# Minibinder variants against endoribonuclease YbeY

The binder covers a surface of bacterial endoribonuclease YbeY that runs from a set of β-strands across a neighbouring helix to an extended loop, mixing hydrophobic patches with charged side chains. All structures and effects on binding described here come from computation, not from experiment.

Target sequence: MAVLVSGTACAKGINRRRLARTARIVLDALGLGGGELSLRLVHDAEIHGLNRDYRGQDRSTDVLSFSLREGEFAALSPALGDVVISLDTASRQAAENGVTLAEEVDRLLVHGILHLAGYDHEISSREERRMKRKESEMRTLLGHGRRGYSRPFS

Starting design, a 94-residue minibinder: DEDEDEEEELAERVFWANLKASPLLKKAVKELKAKGVSNADIATFANELRESVRKNEDEFAPEDFTSSPQLKNPKVRAVYEDSMKKLAEFLAKQ

The two are predicted to dock like this:
Amino acid sequence: MAVLVSGTACAKGINRRRLARTARIVLDALGLGGGELSLRLVHDAEIHGLNRDYRGQDRSTDVLSFSLREGEFAALSPALGDVVISLDTASRQAAENGVTLAEEVDRLLVHGILHLAGYDHEISSREERRMKRKESEMRTLLGHGRRGYSRPFS
Amino acid sequence: DEDEDEEEELAERVFWANLKASPLLKKAVKELKAKGVSNADIATFANELRESVRKNEDEFAPEDFTSSPQLKNPKVRAVYEDSMKKLAEFLAKQ
Repeated sequence: MAVLVSGTACAKGINRRRLARTARIVLDALGLGGGELSLRLVHDAEIHGLNRDYRGQDRSTDVLSFSLREGEFAALSPALGDVVISLDTASRQAAENGVTLAEEVDRLLVHGILHLAGYDHEISSREERRMKRKESEMRTLLGHGRRGYSRPFS
Repeated sequence: DEDEDEEEELAERVFWANLKASPLLKKAVKELKAKGVSNADIATFANELRESVRKNEDEFAPEDFTSSPQLKNPKVRAVYEDSMKKLAEFLAKQ
């Protein structure tokens, strides 16, 4: 399994090798340890452009996922896709929530990976609860304290 | 540090290749399913498409289109060749 990290964004307290190890832990726990993940750390401008050009949404966001596992053949694909995180937005959200930047980036990473795994909180209340439970499980696995994030993802 | 630079360059290529391959993959898989192609052949197709995009992104020219010998099913080969041609044309406009 490979976690490949790209992007030009840097921030104090963010270590790319630690983040890649975190992603591998999450992927293994989800049964996706045989796959390849592309993780990209960007600024608001780049994620805005990606959201506009590839998702049709002309706005910035905190995290985007681009799945290569779409459709009924998802389990047959070795490449999982991409998770893109804006460190600018992550920094603002960390401050708002009273957590470290590293903890907030881990939260966004988990959210992005769960989307690649086929979770989608926008389908129904039932799917939202299912995804929230899995997010809580992964937070515990990563050693973060129990936190009730009431803020919806962008 | 030469190893870190190579890792970053690879990661950059993989990201852009994945992003560009996704629309082609979705479209081609839908077409192959409609033609009754087996799951195994579709998985082979998807892997070959991703690897070709990954390998050729920076050096890909429209006239360099090639078939894949791993794709034995003629229906799959036809969709693969069309997908690679469309990708080559898209990249030439960048």

The binder's first helix passes over target Leu4, Arg40, Leu50, Tyr54 and Phe66, while its second lies along the target loop around Phe73. Each trial modifies the best design so far and is compared with it. Mutations carry forward only where stated.

## Trial 1: Leu19Phe and Arg50Phe

Phenylalanine replaces binder Leu19, which rests on target Tyr54 and Phe66, and binder Arg50, which hydrogen-bonds to target Ser77 and touches Pro78 and Ala79. The pair is predicted to weaken binding. No reliable bound arrangement emerges, and the effects of the two mutations cannot be separated.

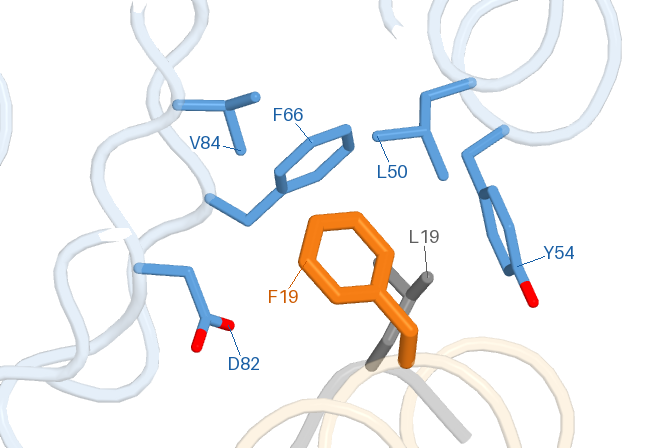
Leu19Phe near target Tyr54 and Phe66, with the old side chain gray, the new one orange and target residues blue. Each close-up shows one of several predicted models, with close polar atoms joined by dashes; the discussion ignores those that don't recur across predictions.

## Trial 2: Phe15Met

Binder Phe15, in the first helix, sits among target Arg40, Leu50, Asp82 and Val84. Changing it to methionine is predicted to weaken binding greatly. The variant cannot be placed on the target with confidence. A flexible chain, although hydrophobic, probably fills this site less well than a broad, rigid ring.

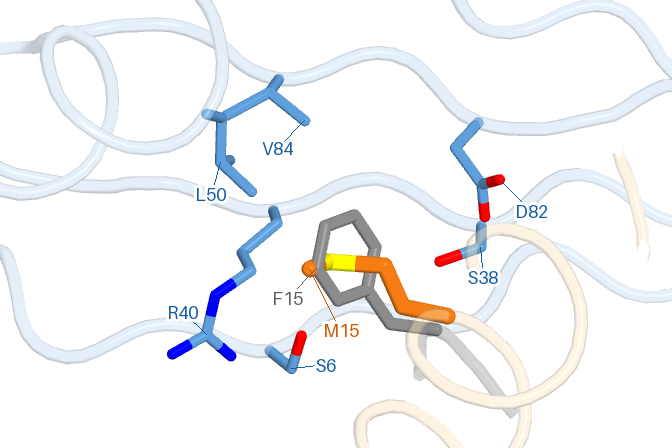
Phe15Met among target Arg40, Leu50, Asp82 and Val84.

## Trial 3: Glu57Arg

Glu57, a binder loop residue with no steady partner on the target, becomes arginine. Predicted binding strengthens greatly, and the mutation is carried forward. Arg57 forms a salt bridge with target Glu36, so the charge reversal plausibly turns repulsion into attraction. Elsewhere, binder Leu19 gains contact with target Leu50 and a backbone hydrogen bond to Asp82, while binder Trp16 and Lys26 lose packing contacts.

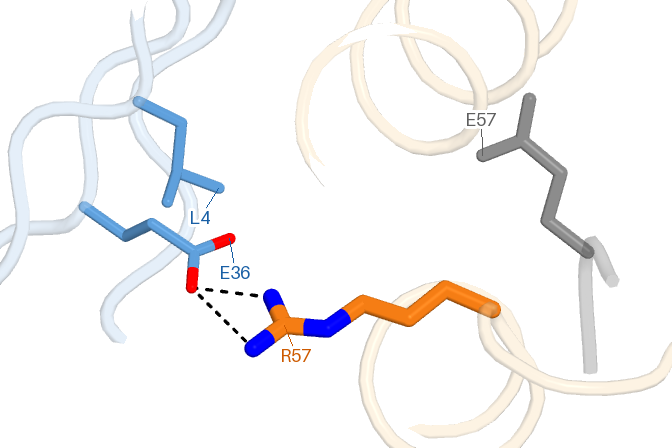
Glu57Arg near target Leu4 and Glu36, with the old binder superimposed on the new arrangement.

## Trial 4: Asn39Ile

In the second helix, binder Asn39 hydrogen-bonds to target Glu72. Isoleucine here is predicted to weaken binding sharply, and no dependable complex results. Isoleucine cannot make that side-chain bond, and its β-branched shape may fit poorly, but the cause remains uncertain.

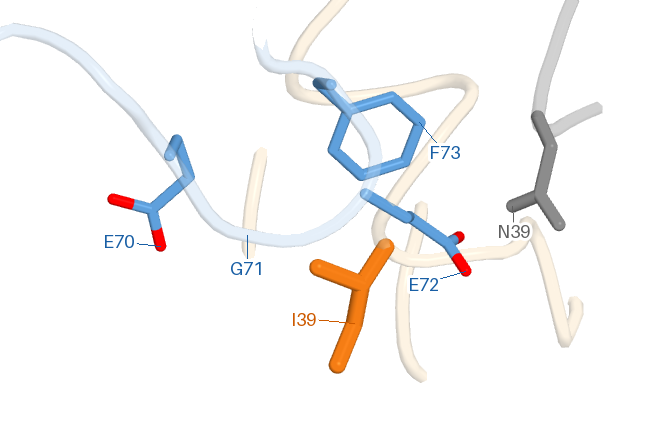
Asn39Ile near target Glu72 and Phe73, with the variant superimposed on the earlier design.

## Trial 5: Arg57Met

Methionine replaces binder Arg57, the salt-bridge partner of target Glu36. The change is predicted to weaken binding. Met57 makes no lasting contact, and binder Leu19 loses its links to target Leu50 and Asp82. Because methionine is long but neutral, the result suggests that the positive charge itself matters, beyond removal of the original glutamate.

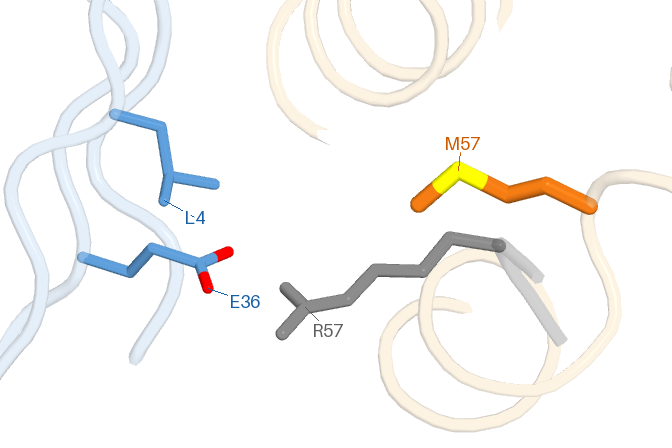
Arg57Met beside target Leu4 and Glu36.

## Trial 6: Pro23Tyr and Val29Ile

Both mutations lie in the binder's first helix, where Pro23 only grazes target Tyr54 and Val29 touches target Glu70. Together they are predicted to strengthen binding, and both are kept. Tyr23 now lies against target Tyr54, and Ile29 reaches target Phe73. Fuller coverage of these rings may be responsible, and removing proline may steady the helix, but neither mutation can be credited alone.

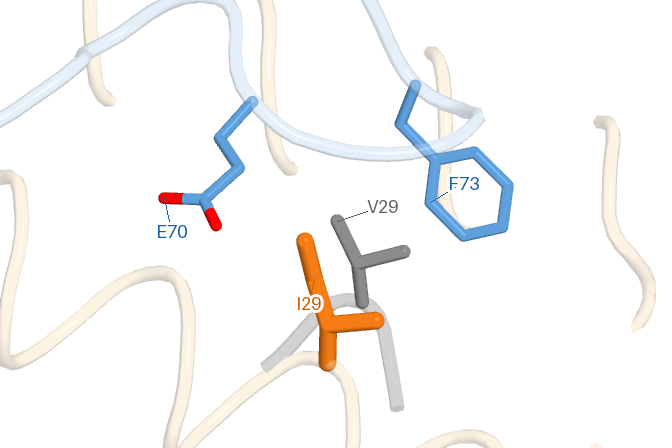
Val29Ile with target Glu70 and Phe73.

## Trial 7: Val14Arg and Ala21Phe

Binder Val14, which leans on target Leu4, becomes arginine, and binder Ala21, in marginal contact with target Leu68, becomes phenylalanine. A large weakening of binding is predicted. Arg14 still meets Leu4, but Phe21 finds no stable partner. Binder Asn18 loses its hydrogen bond to target Asp82, and binder Ala11 and Phe15 part from target Leu4 and Leu50, respectively. The added bulk may unseat the first helix.

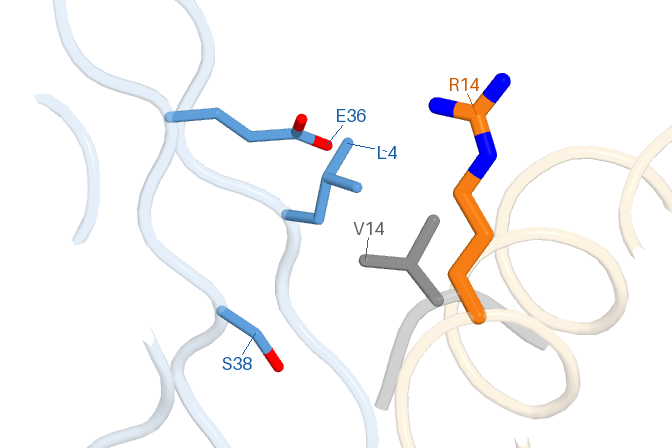
Val14Arg near target Leu4, Glu36 and Ser38.

## Trial 8: Glu51Lys

Binder Glu51, in the second helix, just brushes target Ser77 and Pro78. Lysine leaves predicted binding essentially unchanged. Lys51 has no persistent contact, which suggests that this position is too peripheral for its charge to matter. A salt bridge appears between binder Arg54 and target Glu36 without evident net benefit.

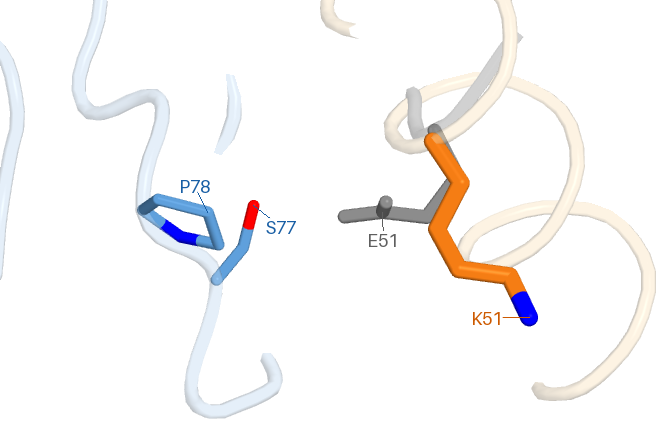
Glu51Lys beside target Ser77 and Pro78.

## Trial 9: Ala11Trp and Leu19Phe

Tryptophan replaces binder Ala11, which sits against target Leu4 and Ser6, and phenylalanine replaces binder Leu19, which contacts target Leu50, Tyr54, Phe66 and Asp82. The combination is predicted to weaken binding greatly. Phe19 retains the leucine's partners, whereas Trp11 touches target Leu4 and Val5, and binder Phe15 loses target Leu50. Either larger ring could shift the helix, so the loss cannot be assigned to one.

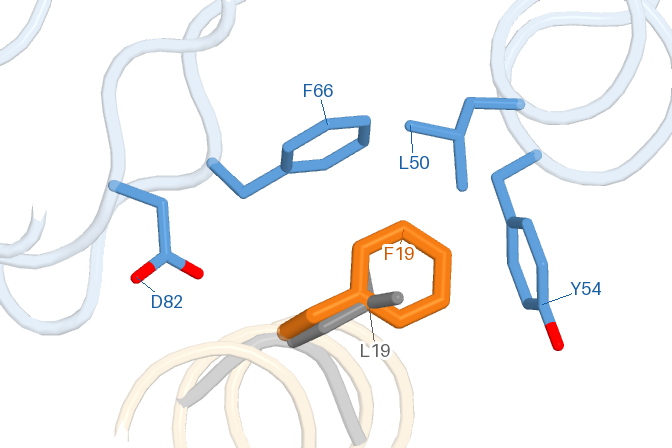
Leu19Phe among target Leu50, Tyr54, Phe66 and Asp82.

## Trial 10: Ser22Trp and Arg57Asn

This trial mutates binder Ser22, which touches target Phe66 and hydrogen-bonds to the Ser67 backbone, and binder Arg57, which pairs with target Glu36. Binding is predicted to weaken. Trp22 spreads over target Tyr54, Arg55, Phe66 and Ser67 but lacks the hydrogen bond, and Asn57 has no steady contact. Binder Arg54 takes up the bridge to Glu36. As with Arg57Met, losing Arg57 could explain the decline, leaving the tryptophan's own effect unresolved.

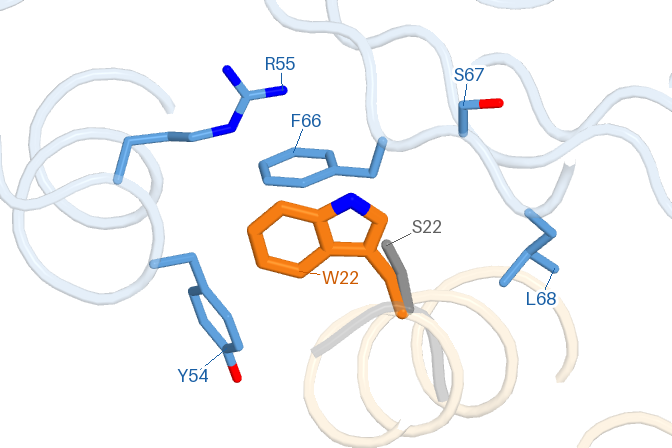
Ser22Trp with target Tyr54, Arg55, Phe66 and Ser67.

## Trial 11: Phe15Pro

Proline replaces the binder's Phe15 ring, lodged among target Arg40, Leu50, Asp82 and Val84. Predicted binding weakens severely, and the binder's placement becomes uncertain. Proline probably both vacates the site and disturbs the helix, since it lacks a backbone amide hydrogen. Together with Phe15Met, this points to the ring as an anchor.

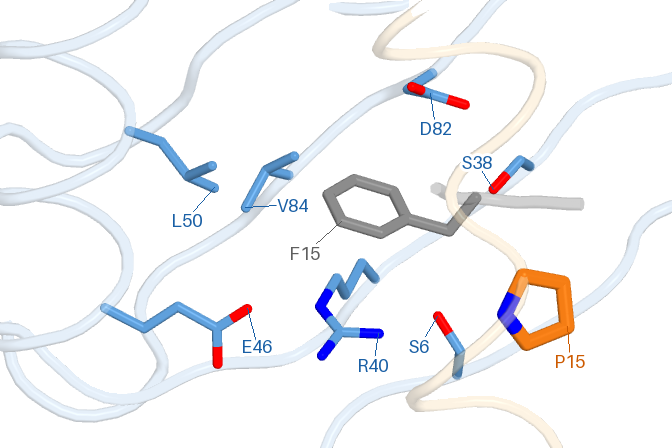
Phe15Pro near target Arg40, Leu50, Asp82 and Val84, with the variant superimposed on the earlier design.

## Trial 12: Asn39Met

In the best design so far, binder Asn39 rests against target Phe73. Methionine makes no appreciable difference to predicted binding and preserves that contact. A hydrophobic residue is therefore tolerated, which hints that branching is isoleucine's difficulty, although the two trials start from different designs.

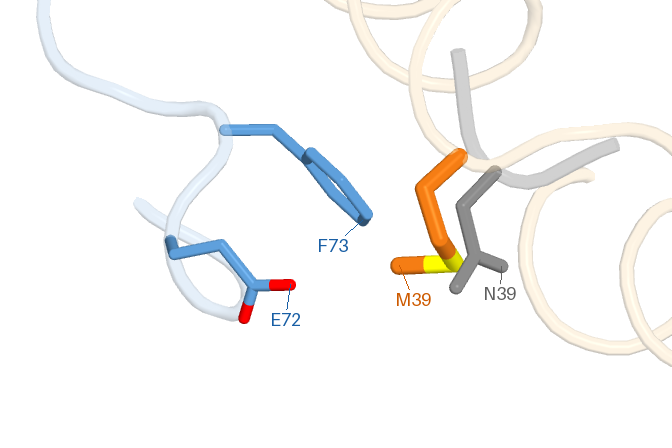
Asn39Met beside target Glu72 and Phe73.

## Trial 13: Val14Tyr and Lys33Leu

Binder Val14, next to target Leu4, becomes tyrosine, while binder Lys33, which forms a salt bridge with target Glu72 and touches Phe73, becomes leucine. Predicted binding stays about level. Tyr14 keeps Leu4, reaches target Ser38 and hydrogen-bonds to target Glu36, whereas Leu33 loses both of the lysine's partners. A gain at one position may offset a loss at the other, or both may matter little.

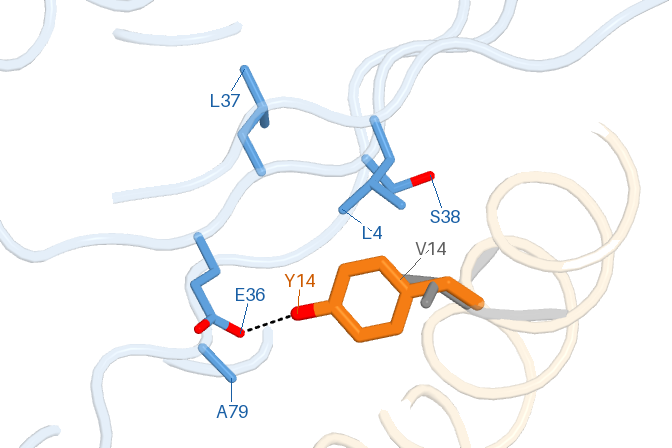
Val14Tyr with target Leu4, Glu36 and Ser38.

## Trial 14: Phe90Ile

Phe90, in the binder's third helix, makes only glancing contact with target Tyr54. Substituting isoleucine is predicted to weaken binding. Ile90 does not engage the target consistently, and the interface contacts offer little explanation. The ring may instead support the binder's own fold.

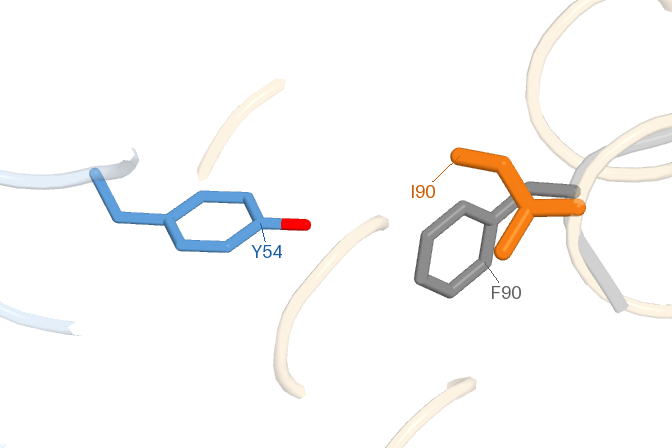
Phe90Ile near target Tyr54.

## Trial 15: Lys26Arg

Arginine replaces binder Lys26, a first-helix residue that lies along target Glu70 and forms a salt bridge with it. Binding is predicted to remain much the same. Arg26 keeps both interactions but comes close to target Arg55, whose like charge may cancel any advantage of the broader guanidinium group.

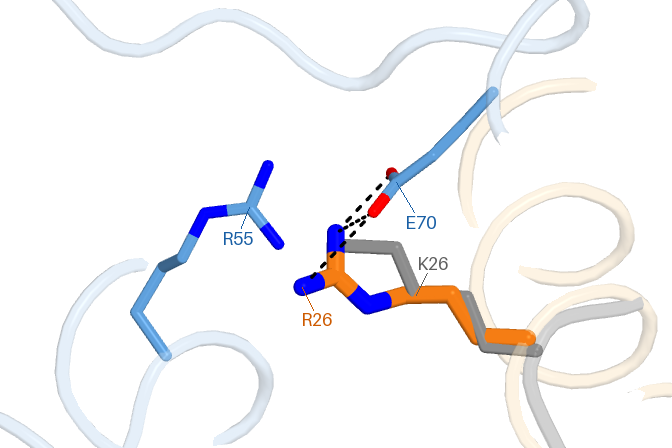
Lys26Arg with target Arg55 and Glu70.

## Trial 16: Arg50Ile

Binder Arg50, in the second helix, now touches target Leu68 and hydrogen-bonds to the backbones of Leu68 and Phe73. Replacing it with isoleucine is predicted to strengthen binding, and the mutation is kept. Ile50 gives up the hydrogen bonds but stays against Leu68. Binder Leu25 also reaches that leucine, and binder Arg54 gains a salt bridge to target Glu36 and contact with Ala79. A compact nonpolar side chain may let the neighbouring residues settle closer to the target.

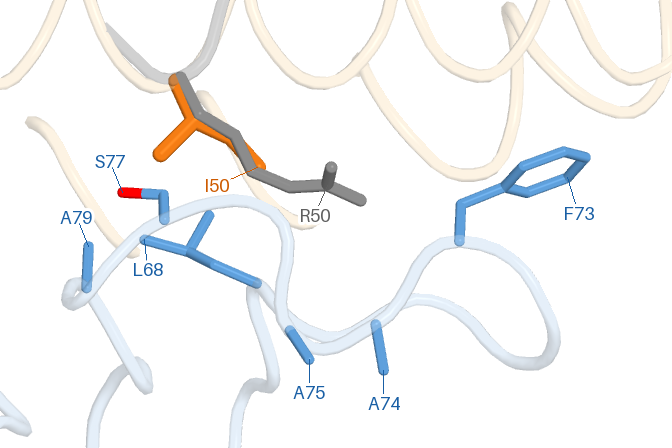
Arg50Ile near target Leu68, Phe73 and Ala79.

## The final design

The best design overall carries Pro23Tyr, Val29Ile, Arg50Ile and Glu57Arg. It is predicted to bind far more strongly than the starting design, and its interface is modelled with confidence.

Final sequence: DEDEDEEEELAERVFWANLKASYLLKKAIKELKAKGVSNADIATFANELIESVRKNRDEFAPEDFTSSPQLKNPKVRAVYEDSMKKLAEFLAKQ

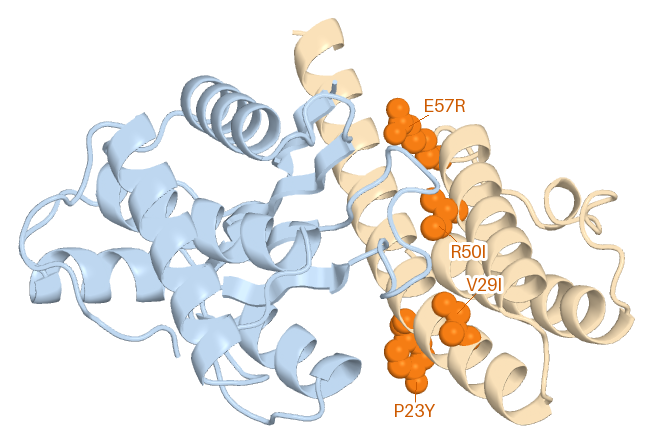
The whole final complex, with the target pale blue, the binder pale orange and side chains that differ from the start as orange spheres.

## What YbeY wants from a binder

The predictions favor a first helix anchored by Phe15 among target Arg40, Leu50, Asp82 and Val84. Around it, binder Ala11 and Val14 cover target Leu4, binder Asn18 hydrogen-bonds to target Asp82, and binder Leu19 meets target Tyr54 and Phe66. Binder Tyr23 and Ile29, favored as a pair, extend the packing over target Tyr54 and Phe73.

They also favor a positive side chain, arginine, at binder position 57 opposite target Glu36, and a compact hydrophobic one at position 50 against target Leu68. Binder positions 26, 39 and 51 tolerate arginine, methionine and lysine, respectively, without gain.

The predictions argue against replacing binder Phe15, neutralizing position 57, or placing isoleucine at 39 or 90. Added bulk at binder positions 11, 19 and 21 and arginine at 14 also look unfavorable, although that evidence comes only from paired mutations.